# Fitting a helical minibinder to a pike cystatin

This site on the cystatin domain-containing protein of Esox lucius poses a mixed chemical problem. Exposed leucines, isoleucines and valines offer surface to bury, but they lie among basic side chains and backbone groups that need polar partners once water is displaced.

The target sequence: MILDWKIAVSLLVMISNMLCAAQPGAPHDANMHDHDVQEALRYAVFEHNKETNDNYRLLVKVVKAQKQVVSGTLYIFTVKMVKAGCNIGDQNTICRILGSSVIAEPYLCTFDVWTQPWLNKIDFKSECKE

The starting minibinder, 78 residues long: SLSEEEAKNEIREAAKYLRAEAKKRGKPELGEKLAKKLTKDQYKDYLKEVEKNGIVEEAEFLESLKKRLEKALKALEQ

Predicted starting complex, target first:
């Protein structure tokens, strides 16, 4: 076995670089059948409605769903939303049904939901292009 | 995304409205029949969509429920 010192150092550098490049936290596709993913999406839509606080905002489509292991779990949703004809303050749920429209101008949002269950902590961030 | 409980609530509200409209038109028996069919069919479609996609998209669900409700209301007008 002939292992030159320069080759050994080069191998150590490559291994170190691969270990650094393998840092945890890369996002991967989330499975929409998973309960935690569904709950995170539901939370995001609820918080989006709360922050807009005007017309009901309806989920039209999940364009992309991702999960990322961080200190906890980060859920990243790319979604299409639509503004319904009824305000959140309307007391009659039939208005949401009869006033709904899938032909309204949908808009794109990114929702980040960061959960740290051991702290009972959930953070929400949105970025929408209306 | 609609949970199963939220979907059941939306369907229940549509069925309640349909029964009330049928009573106003003097057709409570037809209203009951139509409300039961709407409930069964919409819930079946909800479960099918959850099985397929894991979630139900709210806008599509509400639009389909609206179409069923409007069809039933039209049937009351004979």
């Amino acid at each position: 076995m002939i292992l030159d010192w320069k080759i050994a150092v080069s191998l150590l550098v490559m291994i170190s670089n691969m270990l650094c490049a393998a840092q945890p936290g890369a996002p991967h596709d989330a499975n929409m059948h998973d309960h935690d993913v569904q709950e995170a999406l539901r939370y995001a839509v609820f918080e989006h409605n709360k922050e807009t606080n005007d017309n009901y905002r309806l989920l039209v489509k999940v364009v992309k769903a991702q999960k990322q292991v961080v200190s906890g779990t980060l859920y990243i949703f790319t979604v299409k939303m639509v503004k319904a004809g009824c305000n959140i303050g309307d007391q009659n749920t039939i208005c949401r049904i009869l006033g709904s429209s899938v032909i309204a101008e949908p808009y794109l949002c990114t929702f980040d939901v960061w959960t740290q269950p051991w702290l009972n902590k959930i953070d929400f961030k949105s970025e929408c292009k209306e | 995304s609609l949970s199963e409980e939220e979907a059941k609530n939306e369907i229940r509200e549509a069925a309640k409205y349909l029964r009330a409209e049928a009573k106003k038109r003097g057709k409570p028996e037809l209203g009951e029949k139509l409300a039961k069919k709407l409930t069964k069919d919409q819930y079946k479609d909800y479960l099918k969509e959850v099985e397929k996609n894991g979630i139900v998209e709210e806008a599509e669900f509400l639009e389909s429920l609206k179409k069923r409700l409007e069809k039933a209301l039209k049937a009351l007008e004979q």

The binder's first and third helices meet the target around Ile97 and Leu98, while the start of helix 3 and the preceding loop run along the target strand containing Leu59. Each round alters the template, meaning the best design so far. All structures and changes in binding here are predictions, not measurements.

## Round 1

Binder Glu6 goes to Asp and Ile55 to Phe. Glu6, in helix 1, forms a salt bridge with target Arg42, and Ile55, in the loop, rests against target Met32, Gln38 and Val62.

The variant ranks far worse and has no reliable bound structure. A shortened acid or a crowded ring could be responsible.

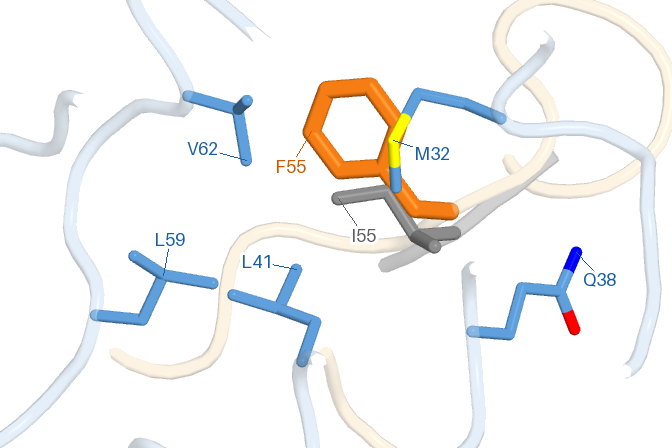
Binder Ile55 to Phe near target Met32, Gln38 and Val62, with the old side chain gray, the new one orange and target residues blue. These views use one predicted model apiece and draw its polar contacts as dashes; the text counts only contacts that most of the models share.

## Round 2

The binder replacements are Glu10 to Gly and Glu57 to Gln. Glu10, in helix 1, pairs with target Arg96; loop residue Glu57 lies against target Val60 and Lys61 and hydrogen-bonds to the Val62 backbone.

Predicted affinity decreases sharply, and the binder's placement becomes uncertain. Removing acids beside basic target residues may hurt, as may glycine's tendency to loosen a helix.

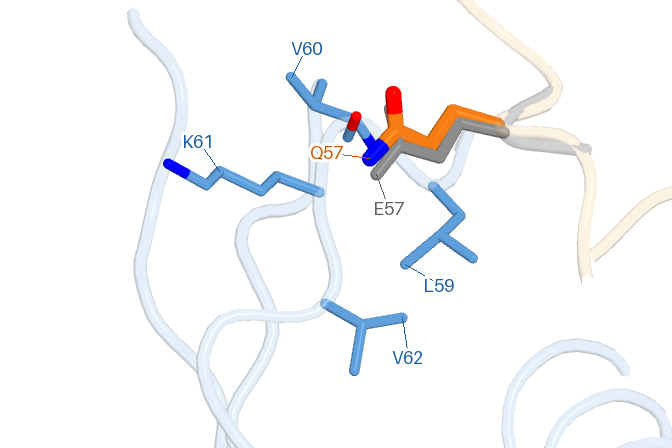
Binder Glu57 to Gln beside target Val60, Lys61 and Val62.

## Round 3

Binder Ser1 goes to Glu and Glu10 to Asp. The terminal serine only grazes target Gln38, Leu41, Arg42 and Leu59, while Glu10 bridges to target Arg96.

The pair is predicted to be very damaging. Without a trustworthy complex, the contacts cannot say which replacement matters.

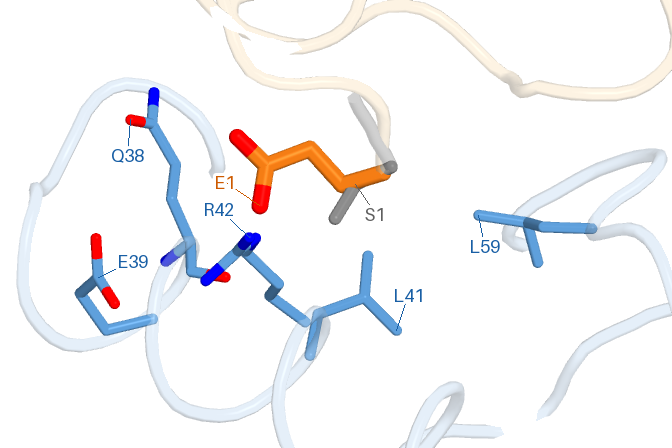
Binder Ser1 to Glu near target Gln38, Glu39 and Arg42.

## Round 4

Binder Ala59 goes to Ser, early in helix 3. The alanine touches target Val60 and shares a main-chain hydrogen bond with target Leu59.

The modelled interaction gets much weaker, with no well-defined arrangement. Serine can make the same backbone bond, so the likelier costs are a hydroxyl in nonpolar surroundings or a less stable helix.

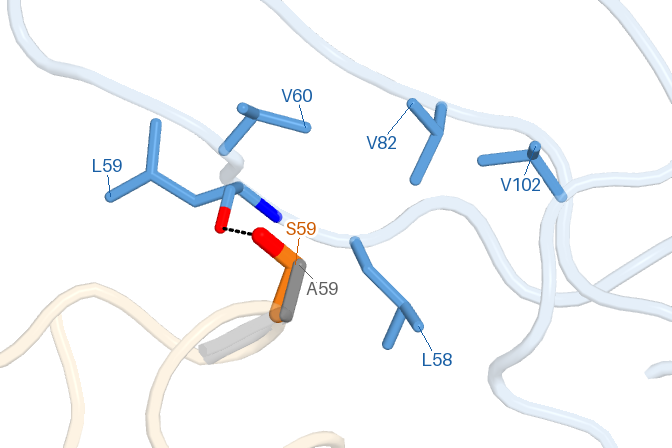
Binder Ala59 to Ser among target Leu58, Val60 and Val82.

## Round 5

Binder Glu51 goes to Thr and Lys66 to Met. Glu51, in helix 2, makes a backbone hydrogen bond to target His33. Lys66, in helix 3, lies across target Ile97 and Leu98 and bonds to the latter's backbone.

This design ranks worse, and its geometry is unresolved. Methionine lacks lysine's hydrogen-bonding tip and threonine suits helices poorly; either might contribute.

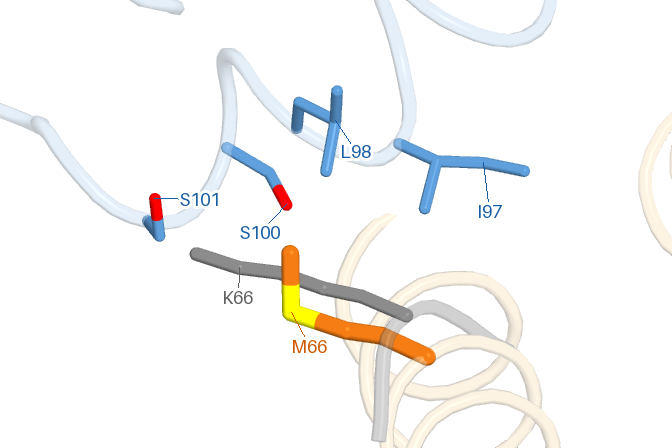
Binder Lys66 to Met near target Ile97, Leu98 and Ser101.

## Round 6

Binder Glu10, the salt-bridge partner of target Arg96, goes to Asp on its own.

Predicted affinity increases, and this becomes the template. Asp10 keeps the bridge and also nestles against Arg96, although binder Lys66 loses its bond to the target Leu98 backbone. The shorter acid probably makes a snugger pair. In hindsight, Ser1 to Glu looks like the liability in round 3.

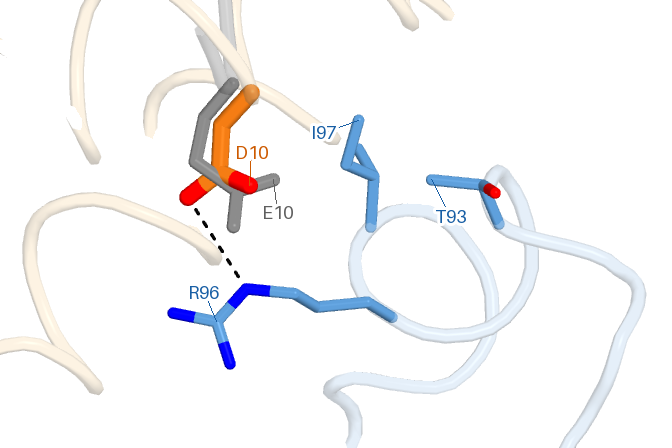
Binder Glu10 to Asp with target Thr93, Arg96 and Ile97.

## Round 7

The binder takes Ala14 to Phe in helix 1 and Leu65 to Tyr in helix 3. Ala14 scarcely reaches target Ile94 and Ile97, whereas Leu65 sits against Ile97.

The pair is predicted to be tolerated, ranking about level, and the template stays. Both rings contact target Ile97, but binder Asp10, Tyr17 and Glu57 lose some packing, which may cancel the gain.

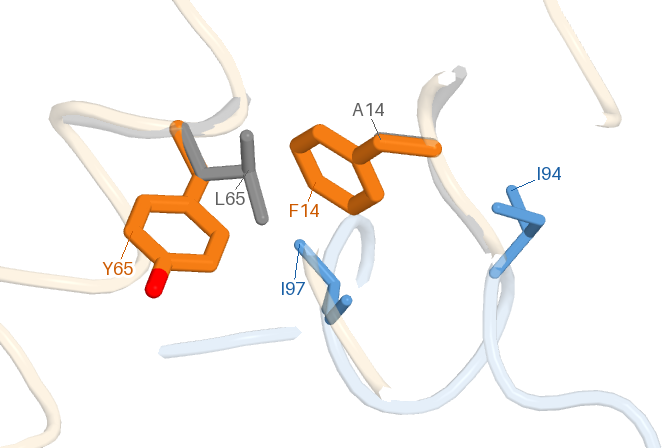
Binder Ala14 to Phe and Leu65 to Tyr around target Ile94 and Ile97.

## Round 8

Binder Glu58 goes to Tyr at the start of helix 3. The glutamate touches target Leu58 and bonds to the target Leu59 backbone through both its main chain and its side chain.

The replacement is predicted to weaken binding. Tyr58 keeps the packing and main-chain bond but trades the side-chain bond for one to target Arg96. Binder Asp10 and Leu62 stop packing against Arg96, and Lys66 loses a bond to target Ser101, so the cost may be spread across the interface.

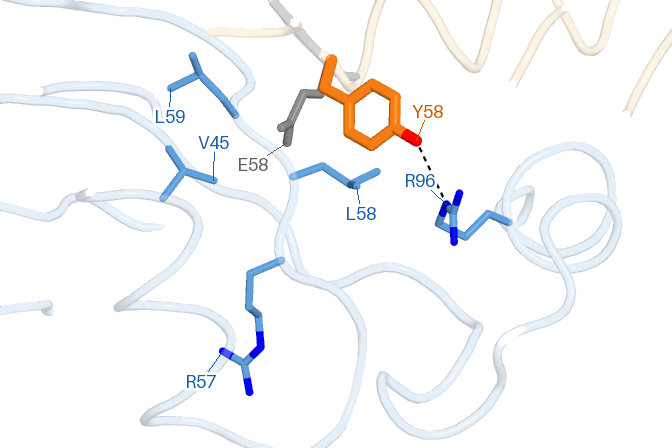
Binder Glu58 to Tyr near target Leu58, Leu59 and Arg96.

## Round 9

Binder Ser1 goes to Gly and Glu58 to Arg. Ser1 brushes the target around Arg42, and Glu58 engages target Leu58 and Leu59.

Predicted affinity decreases steeply, leaving no dependable model of the complex. Arginine may be unwelcome near the target's own arginines, though its effect is not isolated.

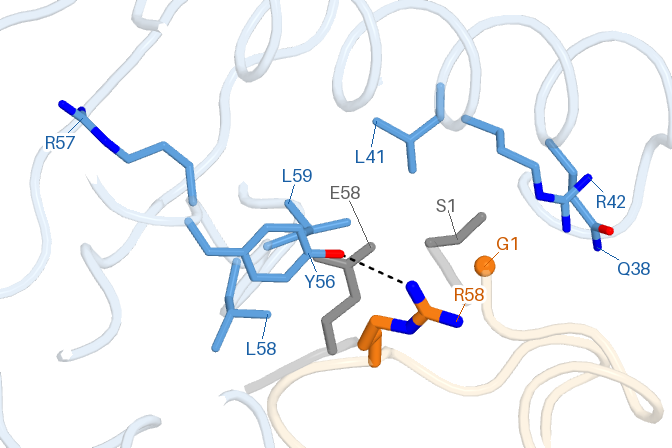
Binder Glu58 to Arg and Ser1 to Gly with target Arg42, Arg57 and Leu59.

## Round 10

In binder helix 3, Leu62 goes to Gln and Lys66 to Asn. Leu62 contacts target Leu58, Arg96 and Ser100; Lys66 covers target Ile97 and Leu98 and bonds to Ser101.

The result ranks far worse. Gln62 gains a backbone bond to target Ser100, and Asn66 bonds to the target Ile97 and Leu98 backbone, but their packing against target Leu58 and Leu98 disappears. The added hydrogen bonds apparently cannot repay the lost nonpolar contact.

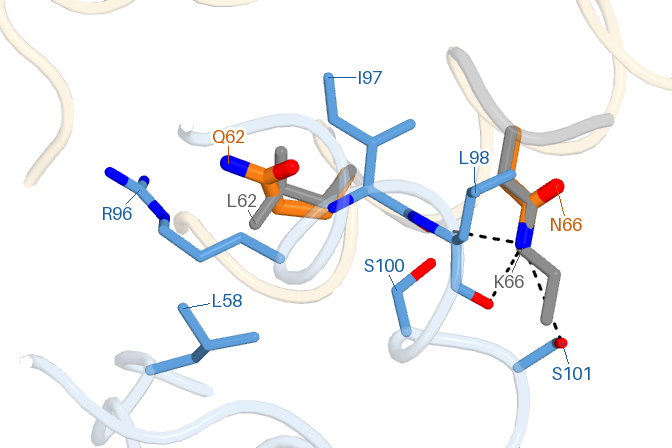
Binder Leu62 to Gln and Lys66 to Asn with target Leu58, Ile97, Leu98 and Ser100.

## Round 11

In binder helix 1, Leu2 goes to Ser and Arg25 to Glu. Leu2 only skims target Arg96, and Arg25 has no consistent partner on the target.

The modelled interaction gets stronger, so both replacements enter the template. Ser2 lightly touches target Arg42, and Glu25 stays unengaged. Binder Glu58 gains a salt bridge to target Arg96, while binder Ser3 and Glu57 lose contacts. The benefit seems indirect, perhaps from a small repositioning or a more negative binder.

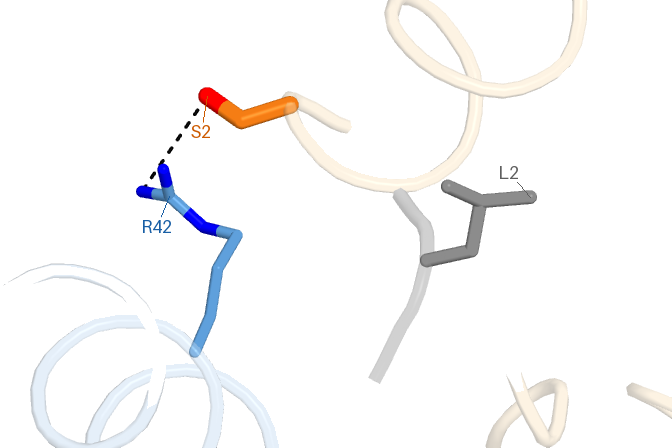
Binder Leu2 to Ser near target Arg42, with the old binder superposed on the new pose.

## Round 12

Binder Glu58 goes to Tyr and Glu60 to Asp. Glu58 now contacts target Leu58, Leu59 and Arg96, while Glu60, also in helix 3, makes no lasting target contact.

The combination is predicted to be advantageous and is carried forward. Tyr58 retains only the main-chain bond to target Leu59, Asp60 remains free, and binder Ala59 gains contact with target Leu58. These contacts do not explain the reversal from round 8; Asp60, the altered template or both could matter.

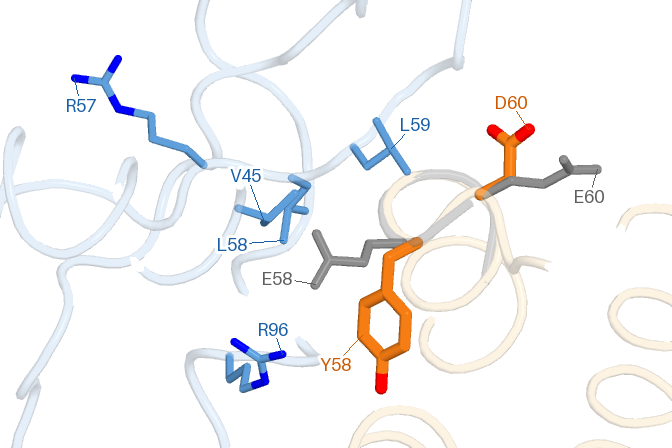
Binder Glu58 to Tyr and Glu60 to Asp with target Leu58, Leu59 and Arg96.

## Round 13

Binder Glu57 goes to Gln alone. This loop glutamate lies against target Val60 and Lys61.

The modelled interaction gets far weaker. Gln57 still touches Val60 but leaves Lys61, and binder Leu69 loses target Ile94. Since glutamine is nearly the same size, attraction between the acid and the lysine is probably what is missing.

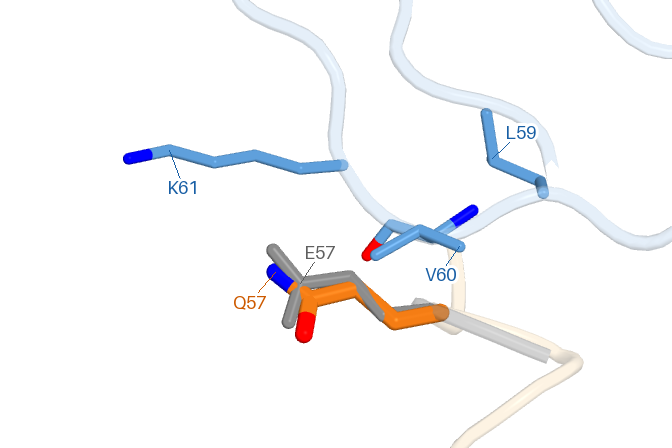
Binder Glu57 to Gln beside target Leu59, Val60 and Lys61.

## Round 14

Binder Tyr58 goes to Ala and Leu65 to Tyr. The former shares a backbone bond with target Leu59, and the latter rests on target Ile97.

The variant ranks much worse and cannot be placed reliably. Tyr65 is tolerated in round 7, which casts suspicion on Ala58, although the surrounding sequence differs.

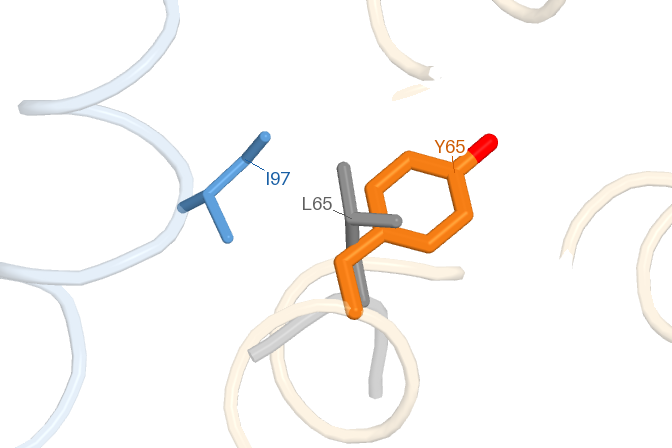
Binder Leu65 to Tyr beside target Ile97.

## Round 15

The binder replacements are Glu51 to Val and Ala59 to Gly. Glu51 bonds through its backbone to target His33; Ala59 touches target Leu58 and Val60 and bonds to Leu59.

Together they are predicted to weaken binding greatly, and no clear complex emerges. Both new residues may destabilize their helices, and glycine also removes a contacting methyl group.

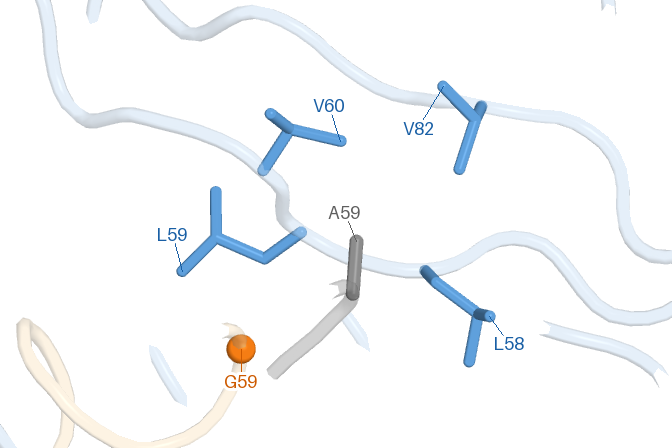
Binder Ala59 to Gly among target Leu58, Leu59 and Val60.

## Round 16

Binder Tyr17 goes to Phe and Gly54 to Leu. Tyr17, in helix 1, covers target Ile94 and Leu98, while the loop backbone at Gly54 bonds to target His33 and Gln38.

Predicted affinity decreases markedly, with the new contacts uncertain. The loop may need glycine's conformational freedom, but a role for the tyrosine hydroxyl cannot be excluded.

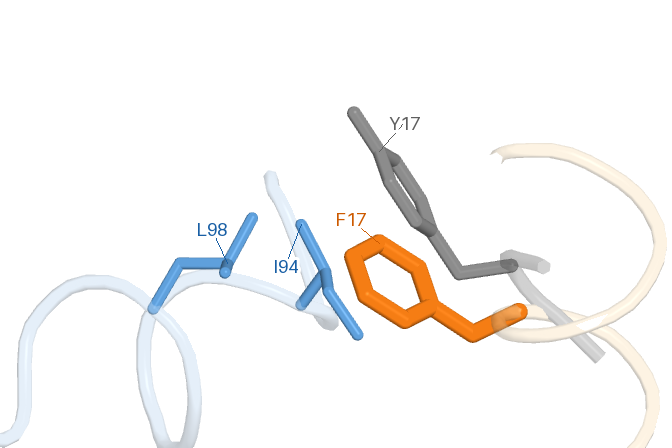
Binder Tyr17 to Phe near target Ile94 and Leu98, with the variant superposed on the template's pose.

## Round 17

Binder Ala14 goes to Leu and Ala59 to Met. Ala14 grazes target Ile94 and Ile97, while Ala59 is tucked against target Leu58 and Val60.

This pair is predicted to be severely damaging and yields no convincing interface. Position 14 accommodates a ring in round 7, so crowding by Met59 is the more plausible cause, though unproven.

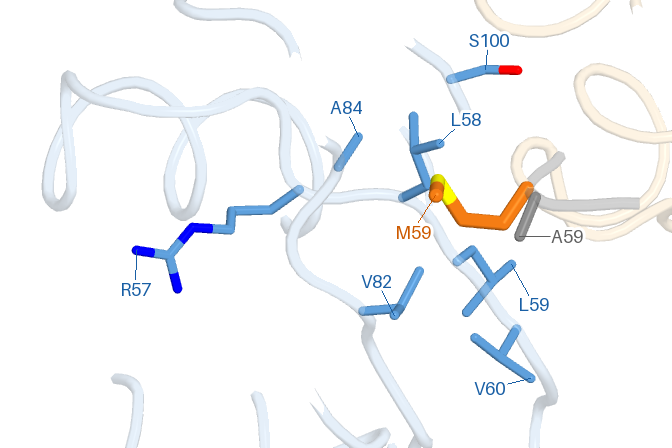
Binder Ala59 to Met near target Leu58, Val60 and Val82, with the variant superposed on the template's pose.

## Round 18

Binder Asp10 goes to Gln, as does Glu70. Asp10 pairs closely with target Arg96, and Glu70, in helix 3, just reaches target Leu98.

The design ranks far worse, with no settled binding mode. Losing the salt bridge is the natural suspect, but both acids are neutralized together.

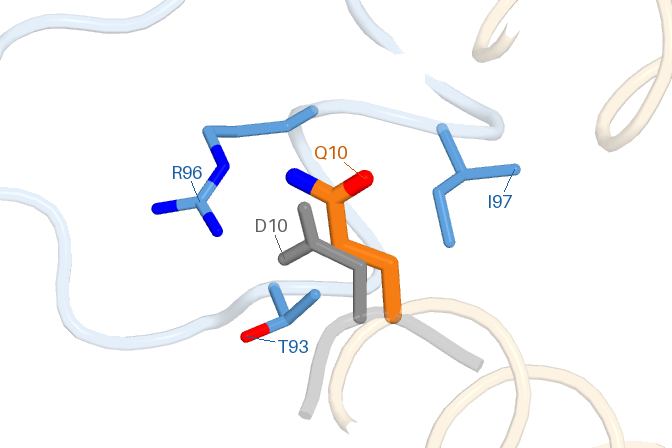
Binder Asp10 to Gln with target Thr93, Arg96 and Ile97.

## The resulting design and what the target favors

The best design comes from round 12 and ranks far better than the start. It carries Leu2 to Ser, Glu10 to Asp, Arg25 to Glu, Glu58 to Tyr and Glu60 to Asp.

Its sequence: SSSEEEAKNDIREAAKYLRAEAKKEGKPELGEKLAKKLTKDQYKDYLKEVEKNGIVEYADFLESLKKRLEKALKALEQ

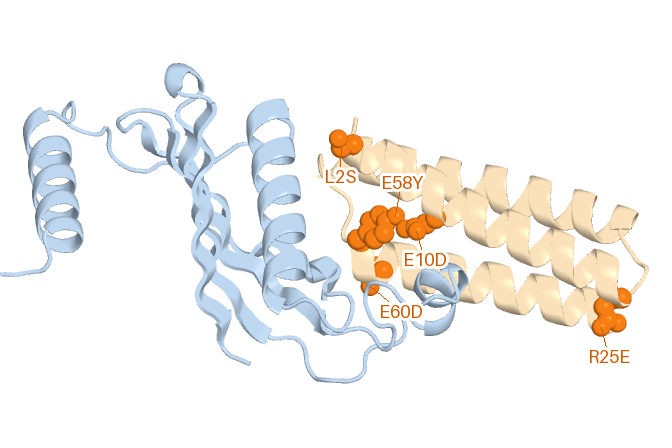
The final complex, with the target pale blue, the binder pale orange and side chains that differ from the start as orange spheres.

The predictions favor acids facing the target's basic residues. Binder Asp10 and, in this design, Glu6 bridge to target Arg96, while binder Glu57 meets target Lys61. Nearby, binder Glu13 hydrogen-bonds to target Thr93.

They also favor nonpolar cover. Binder Tyr17, Leu65, Leu69 and the long Lys66 side chain shield the target patch of Ile94, Ile97 and Leu98, and binder Leu62 covers target Leu58. Added aromatic bulk at binder positions 14 and 65 brings no net gain.

Backbone bonds complete the interface, from binder Glu51 and Gly54 to the target around His33, and from binder Tyr58 and Ala59 to target Leu59. Binder position 59 appears to need a small nonpolar side chain, whereas tyrosine's merit at 58 depends on context. The predictions argue against neutralizing binder positions 10 or 57, putting glutamate at position 1, or exchanging the packing of positions 62 and 66 for polar amides.